The target was Activator of Hsp90 ATPase homologue 1/2-like C-terminal domain-containing protein, from Alphaproteobacteria.

Target sequence: MLARTEKMADDELVIERVFDAPVALVWRIWSDPEHLKRWFGPADFTCPVFELDFREGGTYRAMIHADKYGDSWFGGTFAQIRPNEKIVMSFAWEEGSGETHDTTITVTFAEKDGRTVQRFRQAPFPDVESRDSHYDGWSECLDKGLAYGERLAGEA

Starting nanobody, numbered sequentially: QVQLQESGGGLVQAGGSLRLSCAASGSSLTLFTNGWYRQAPGKEREQVAGISRAGLTYYADSVKGRFTISRDNDTVYLQMNSLKPEDTAVYYCAAKESIFGLKAPDSDYWGQGTQVTVSS

Folding the sequences together gives this model.
């Protein structure tokens, strides 16, 4: 697998994580708002609100919080949900929180040898600065998701 | 509060190399996006290199392949090779607290600058 060596176009980000957990568990941390609230956000953020209608055509709206940044609201609509395989959703910050430009997030999951390969892609970004700042945010967020999912797996 | 201090500037012949350092005090740099900017007389300040919190690097087209940014906990560096007279400028390091395009208030920090002069 060459995911760590894949090039990113200037307007996209791609982040991979490998969970020591079955795909059904990894899917659950993405599909349940009570799980999402526990891991979503960069390292120094919490996620107090995650409203989720997890179906194709459903919407989501969430808020992450850190004292120095305040409340930051975002949301979108699910374009595609294939259980244990794929989520496609729009993503934008709300006016007053961040960039309101719409992007598309695609998350795919593949199970191999009891582990789950999660691939997170977001595009298009208006410029490299925006892309890199979101790469930073998602890298930290997805690290928390990895730690949370593996902790949950260890408790089962 | 972070305070930034550049060093390593000076006079160098075209084709030569310089290494700039930017020492931080008051906090570790690993929690920041870092950049090198330059300003020549009569021109606007431009970013020449950047490194994100996660380590993604950026280079302006005019320096790509010649300049390399790197960072440890306390210092950000700019290695400048194959220098040209057009690279003559005051070089500034910056540390910025921003993630997800979200900006923390009063979180941009700048050094005082170091002069780089490239003679033909």
């Amino acid at each position: 697998m060459l995911a760590r060596t894949e090039k990113m176009a200037d307007d996209e980000l791609v982040i991979e994580r490998v969970f020591d957990a079955p795909v059904a568990l990894v899917w659950r941390i993405w599909s349940d708002p009570e799980h999402l609230k526990r891991w979503f956000g960069p390292a120094d953020f919490t996620c107090p609100v995650f409203e989720l209608d997890f179906r194709e055509g459903g919407t989501y709206r969430a808020m992450i919080h850190a004292d120095k940044y305040g409340d930051s609201w975002f949301g979108g609509t699910f374009a595609q949900i294939r259980p244990n395989e794929k989520i496609v959703m729009s993503f934008a910050w709300e006016e007053g929180s961040g960039e309101t430009h719409d992007t598309t997030i695609t998350v795919t999951f593949a199970e191999k040898d009891g582990r789950t390969v999660q691939r997170f892609r977001q595009a298009p970004f208006p410029d490299v600065e925006s892309r890199d700042s979101h790469y930073d945010g998602w890298s930290e967020c997805l690290d928390k998701g990895l730690a949370y999912g593996e902790r949950l797996a260890g408790e089962a | 509060q972070v305070q930034l201090q550049e060093s390593g500037g000076g006079l160098v012949q075209a084709g030569g190399s310089l290494r700039l350092s930017c020492a931080a005090s008051g906090s570790s740099l690993t929690l920041f996006t870092n950049g090198w900017y330059r300003q020549a007389p009569g021109k606007e300040r431009e970013q020449v290199a950047g490194i994100s919190r996660a380590g993604l690097t950026y280079y302006a087209d005019s320096v790509k392949g010649r300049f390399t940014i790197s960072r440890d906990n306390d210092t950000v560096y700019l290695q400048m090779n194959s220098l040209k007279p057009e690279d003559t400028a005051v070089y500034y390091c910056a540390a910025k607290e921003s993630i997800f395009g979200l900006k923390a208030p009063d979180s941009d920090y700048w050094g005082q600058g170091t002069q780089v002069t490239v003679s033909s």

All structures and binding outcomes here were predicted by computation, and none was measured.

The first design made the swap R53I in CDR2, where the arginine had rested against target D136 and formed a salt bridge with target E140. Predicted affinity rose, and this design became the reference. Isoleucine lost the salt bridge but kept both the D136 contact and a backbone hydrogen bond to that residue. The charge pair was apparently dispensable, though the contacts did not explain the gain.

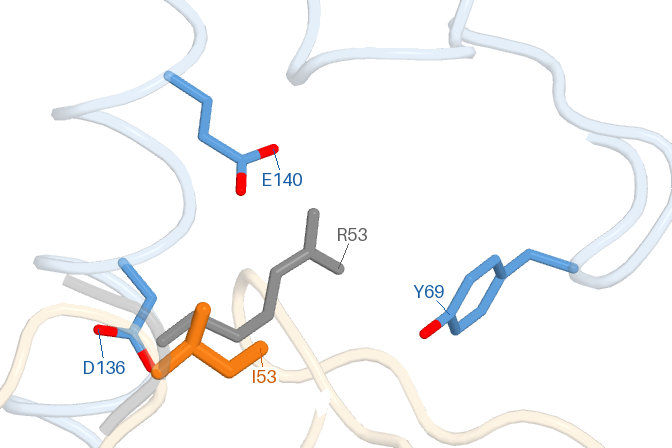
R53I near target Y69, D136 and E140, with the old side chain gray, the new one orange and target residues blue. The close-ups each come from a single predicted structure, whose polar contacts are dashed; only those that persist from model to model count as bonds in the text.

Next came S52K, at a CDR2 serine that hydrogen-bonded to target D136. The design ranked far below the reference and could not be placed reliably on the target. Lysine can pair with aspartate in principle, but its long side chain probably did not fit where serine sat against the helix.

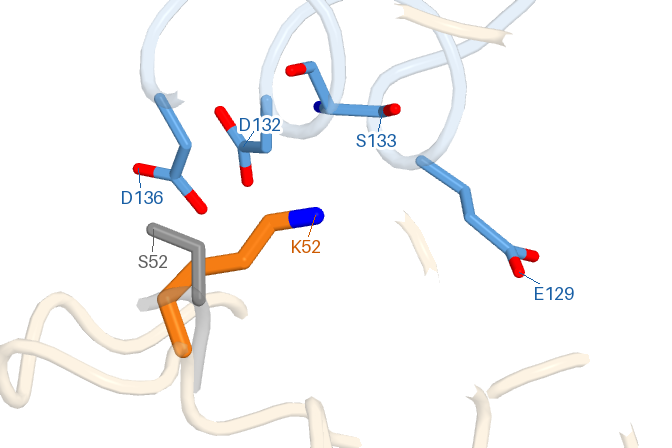
S52K beside target E129, D132, S133 and D136.

In CDR3, G101N replaced a glycine whose backbone hydrogen-bonded to target S133. The calculation disfavored the swap. Asparagine added hydrogen bonds to target E99 and S133, but the neighboring binder residue F100 lost backbone hydrogen bonds to target W93, S133 and H134. Glycine may have allowed a loop shape worth more than the new polar contacts.

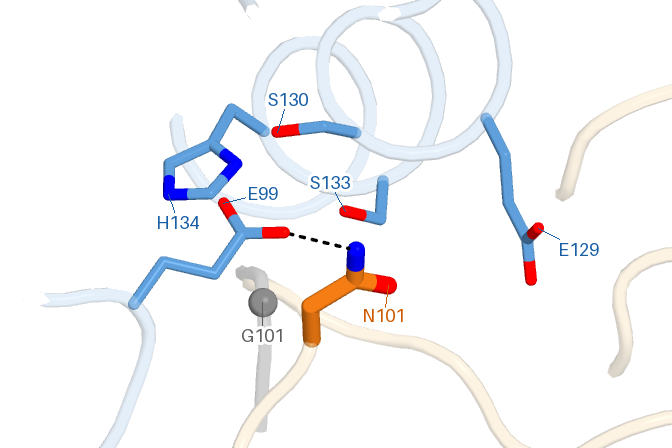
G101N with target E99, S133 and H134.

S52T, T57D and Y58M in CDR2 were combined with F100W in CDR3. Binder S52 had bonded to target D136, while T57 grazed target D132 and Y58 grazed target V128 and D132. F100 had filled a pocket lined by target P42, I64, W93, H134, G137 and W138. Predicted affinity fell sharply, and no dependable complex emerged. Tryptophan may have overfilled the pocket, but its effect could not be separated from the other swaps.

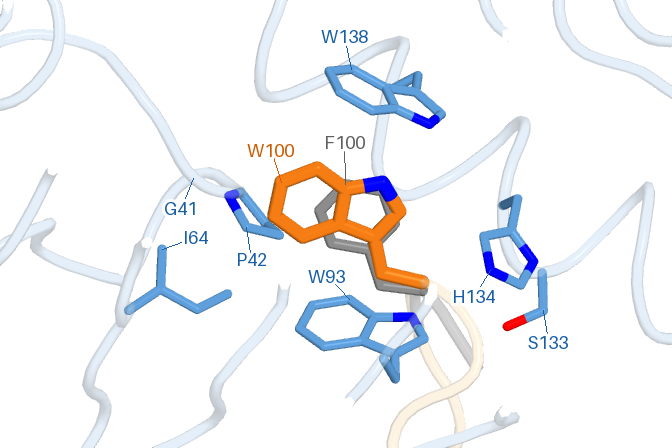
F100W among target P42, I64, W93, H134 and W138.

F100L changed only the phenylalanine in that largely hydrophobic pocket. The swap was predicted to boost binding and joined R53I in the reference. Leucine no longer reached target I64 but kept the other pocket contacts and the backbone hydrogen bonds. CDR2 contacts also shifted: binder S52 met target D132, Y58 met target D10, and L56 traded target D132 for R131. The gain could have come from an easier fit in the pocket or from these wider adjustments.

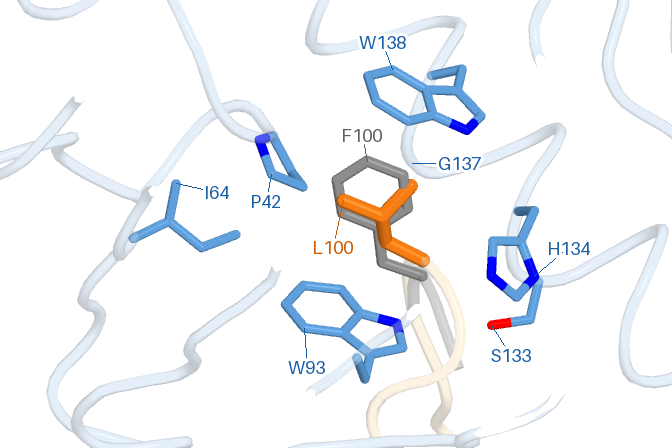
F100L surrounded by target P42, I64, W93, H134 and W138.

The next design carried T33A in CDR1 with E97L, L100F and L102I in CDR3. Binder T33 had hydrogen-bonded to target D136, E97 had formed a salt bridge with target K68, L100 had occupied the pocket, and L102 had lain against target F45, Y69, S72 and W93. The combination ranked lower. Although F100 regained target I64, A33 had no stable contact, L97 touched K68 without a charge pair, and I102 retained only Y69 and W93. A salt bridge from binder K96 to target E129 also disappeared. Any of these losses could have contributed.

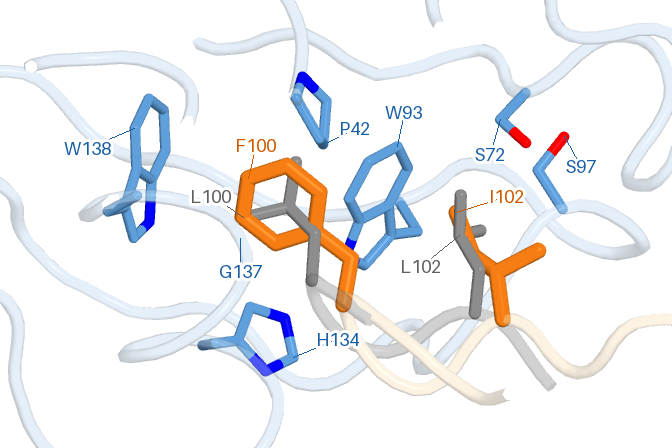
L100F and L102I with target P42, S72, W93 and W138.

E97L was then tested alone, replacing the glutamate paired with target K68. It was predicted to diminish binding. Leucine still lay against the lysine but could not complement its charge, which suggested that the salt bridge was useful in this version of the loop.

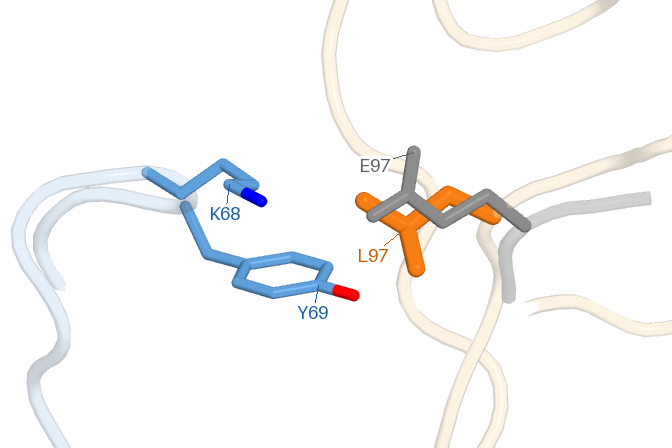
E97L next to target K68 and Y69.

L100N exchanged the leucine that contacted target P42, W93, H134, G137 and W138 for a polar residue of similar size. The calculation strongly disfavored it. Asparagine preserved the backbone hydrogen bonds and added a bond to the backbone of target W138, yet lost the close packing with P42 and W138. The extra bond probably could not repay the cost of burying an amide in a greasy pocket.

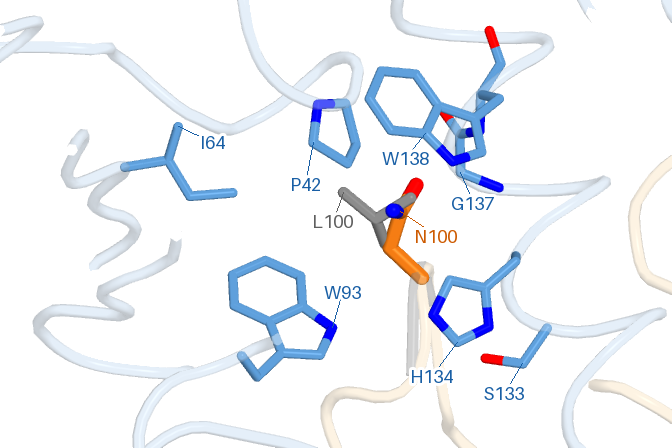
L100N among target P42, W93, H134, G137 and W138.

Another design combined L56V, Y58F, L100Y and L102F. In CDR2, L56 had touched target M8, R131 and Y135, and Y58 had touched target D10 and V128. In CDR3, L100 had held the pocket and L102 the adjoining patch around target F45 and Y69. The design ranked much lower, with no trustworthy bound arrangement. Enlarging both CDR3 leucines may have crowded the site or buried the tyrosine hydroxyl unfavorably, though no single cause was isolated.

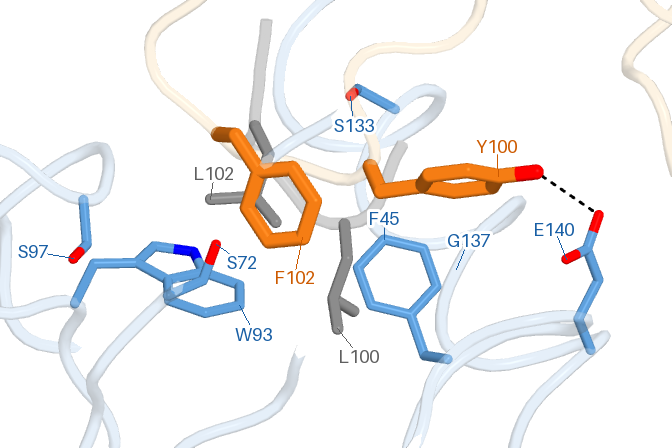
L100Y and L102F with target F45, S72, W93 and G137.

A54S in CDR2 came together with E97N, S98G and L102F. Binder A54 had nestled against target Y135 and D136, E97 had paired with target K68, S98 had hydrogen-bonded to target S133, and L102 had covered its aromatic patch. Predicted affinity dropped steeply. S54 gained a hydrogen bond to D136 and F102 kept the leucine's partners, but binder N97 and G98 made only glancing contacts. Binder I99 lost a backbone hydrogen bond to target S133, and L100 lost one to target W93 along with its W138 contact. Together, the swaps seemed to have unsettled CDR3.

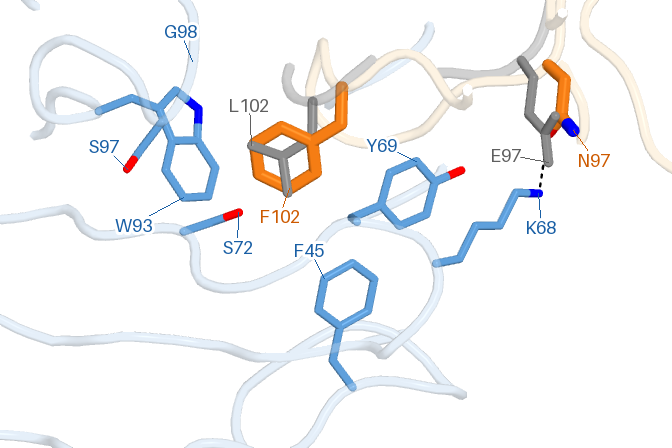
L102F and E97N near target F45, K68, Y69 and W93.

L56Q, G101L, L102F and A104L followed. Binder L56 had leaned on target M8, R131 and Y135, and the G101 backbone had bonded to target E99 and S133. L102 and A104 had both touched target Y69, with A104 also reaching K68. This set was predicted to diminish binding greatly, and its position on the target was too uncertain to read contacts. Added bulk in CDR3 and lost hydrophobic character at position 56 were both plausible causes.

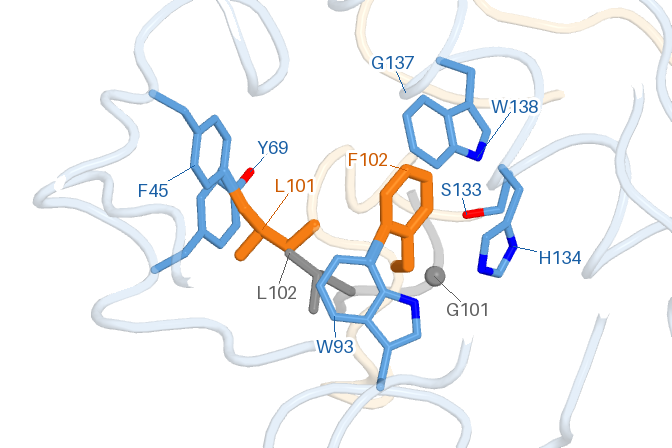
L102F and G101L with target F45, Y69, W93 and S133.

S98Y replaced the CDR3 serine that hydrogen-bonded to target S133. Predicted affinity was essentially unchanged, so the reference stood. Tyrosine hydrogen-bonded to target E99 and lay against E99, E129 and S133. Meanwhile, binder L56 moved from target R131 to D132, and Y58 lost its contact with target D10. The gains and losses may have roughly cancelled.

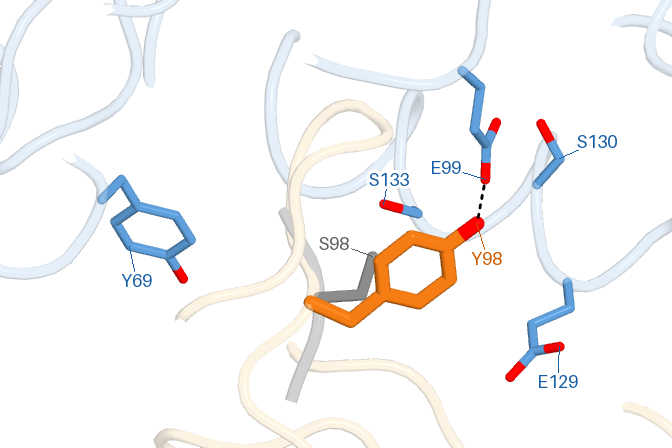
S98Y beside target E99, E129 and S133.

Back in CDR2, I53F changed the isoleucine that touched target D136 and bonded to it through the backbone. The design ranked below the reference. Phenylalanine made the same contacts, so they offered no explanation. Since isoleucine had also outranked arginine, a compact branched side chain may simply have suited this position.

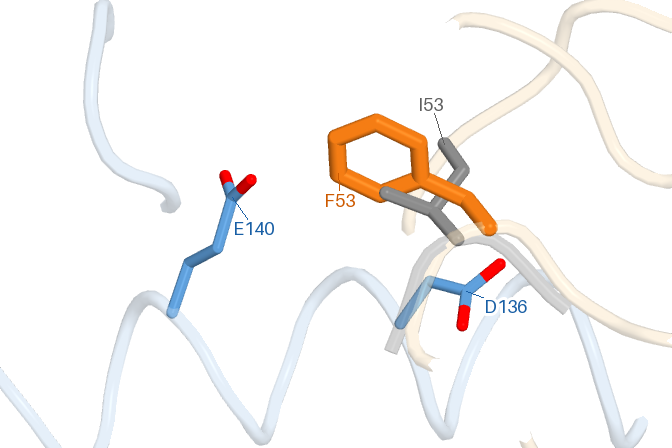
I53F with target D136 and E140.

L56F enlarged the CDR2 leucine that sat against target M8, R131 and Y135. A large fall in predicted affinity followed. The ring retained M8 and R131 but lost Y135, suggesting that a rigid, flat side chain could not settle against the helix as leucine had.

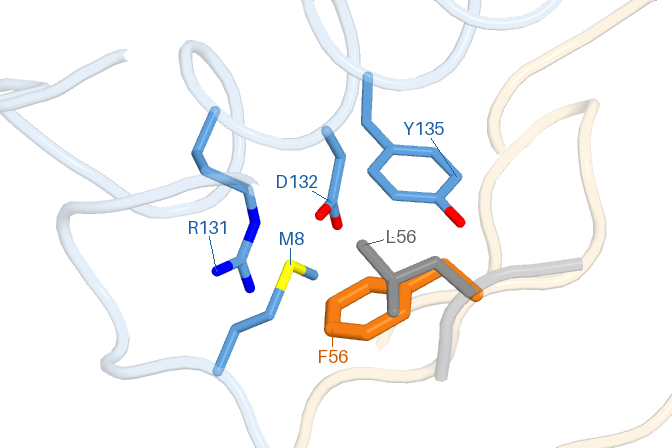
L56F among target M8, R131, D132 and Y135.

A design confined to CDR3 combined E97L, S98Y, L100F and S107G. Binder E97 had paired with target K68, S98 had bonded to target S133, and L100 had filled the pocket, while S107 had no lasting target contact. The calculation favored this design, and it became the reference. L97 only brushed target K68 and Y69, Y98 bonded to target E99 and rested on E129 and S133, and F100 reached target I64 with its backbone hydrogen bonds intact. G107 still made no stable contact. In CDR2, L56 exchanged target M8 and R131 for D132, which S52 no longer touched.

The single swaps had not foreshadowed this result: E97L had ranked lower, S98Y had been neutral, and L100F reversed an earlier gain. Glycine at 107 might have let the loop settle differently, but it was never tested alone, so the credit belonged to the combination.

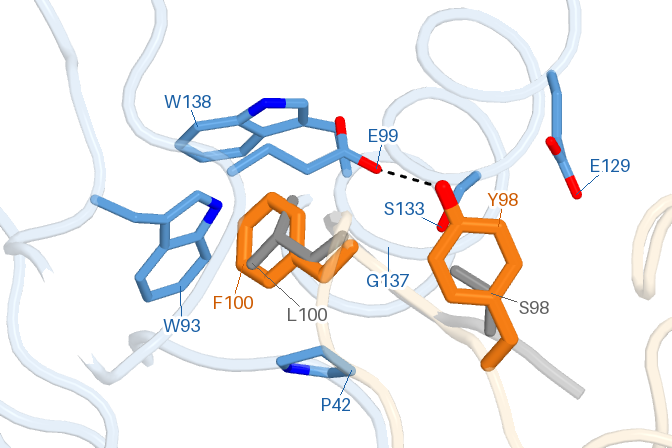
L100F and S98Y with target P42, W93, E99, E129, S133 and W138.

That design was the best overall and ranked far above the starting nanobody. It carried R53I, E97L, S98Y and S107G, with position 100 back at its original phenylalanine.

Final sequence: QVQLQESGGGLVQAGGSLRLSCAASGSSLTLFTNGWYRQAPGKEREQVAGISIAGLTYYADSVKGRFTISRDNDTVYLQMNSLKPEDTAVYYCAAKLYIFGLKAPDGDYWGQGTQVTVSS

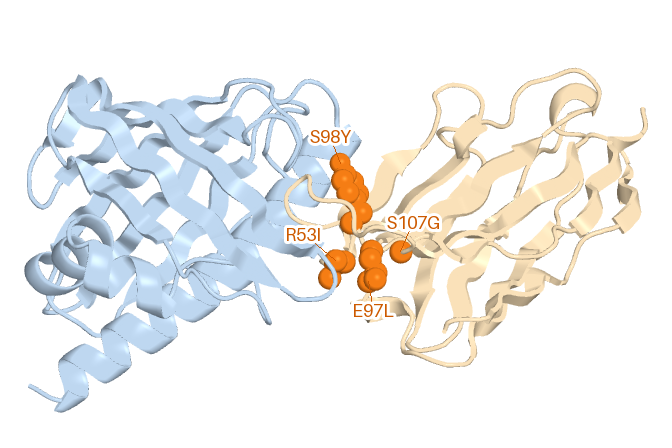
The final complex, with the target pale blue, the binder pale orange and side chains that differ from the start as orange spheres.

Overall, the predictions favored a hydrophobic CDR3 tip secured by backbone hydrogen bonds. Binder position 100 called for phenylalanine or leucine, depending on the surrounding loop, in the pocket around target P42, W93 and W138. Binder I99 and L102 covered target F45 and Y69, and glycine was preferred to asparagine at 101. Tyrosine at 98 was accommodated beside target E99 and E129. In CDR2, the favored arrangement placed small S52 and A54 and branched I53 around target D136, with L56 against target Y135.

The calculations argued against asparagine in the pocket, lysine at 52 and phenylalanine at 53 or 56. Designs with larger aromatics at 100 or replacements for L102 also ranked lower, although those swaps never came alone. Giving up the salt bridge between binder E97 and target K68 was favored only alongside other CDR3 changes, and extra hydrogen bonds brought no predicted benefit when the loop tip lost its packing or backbone bonds.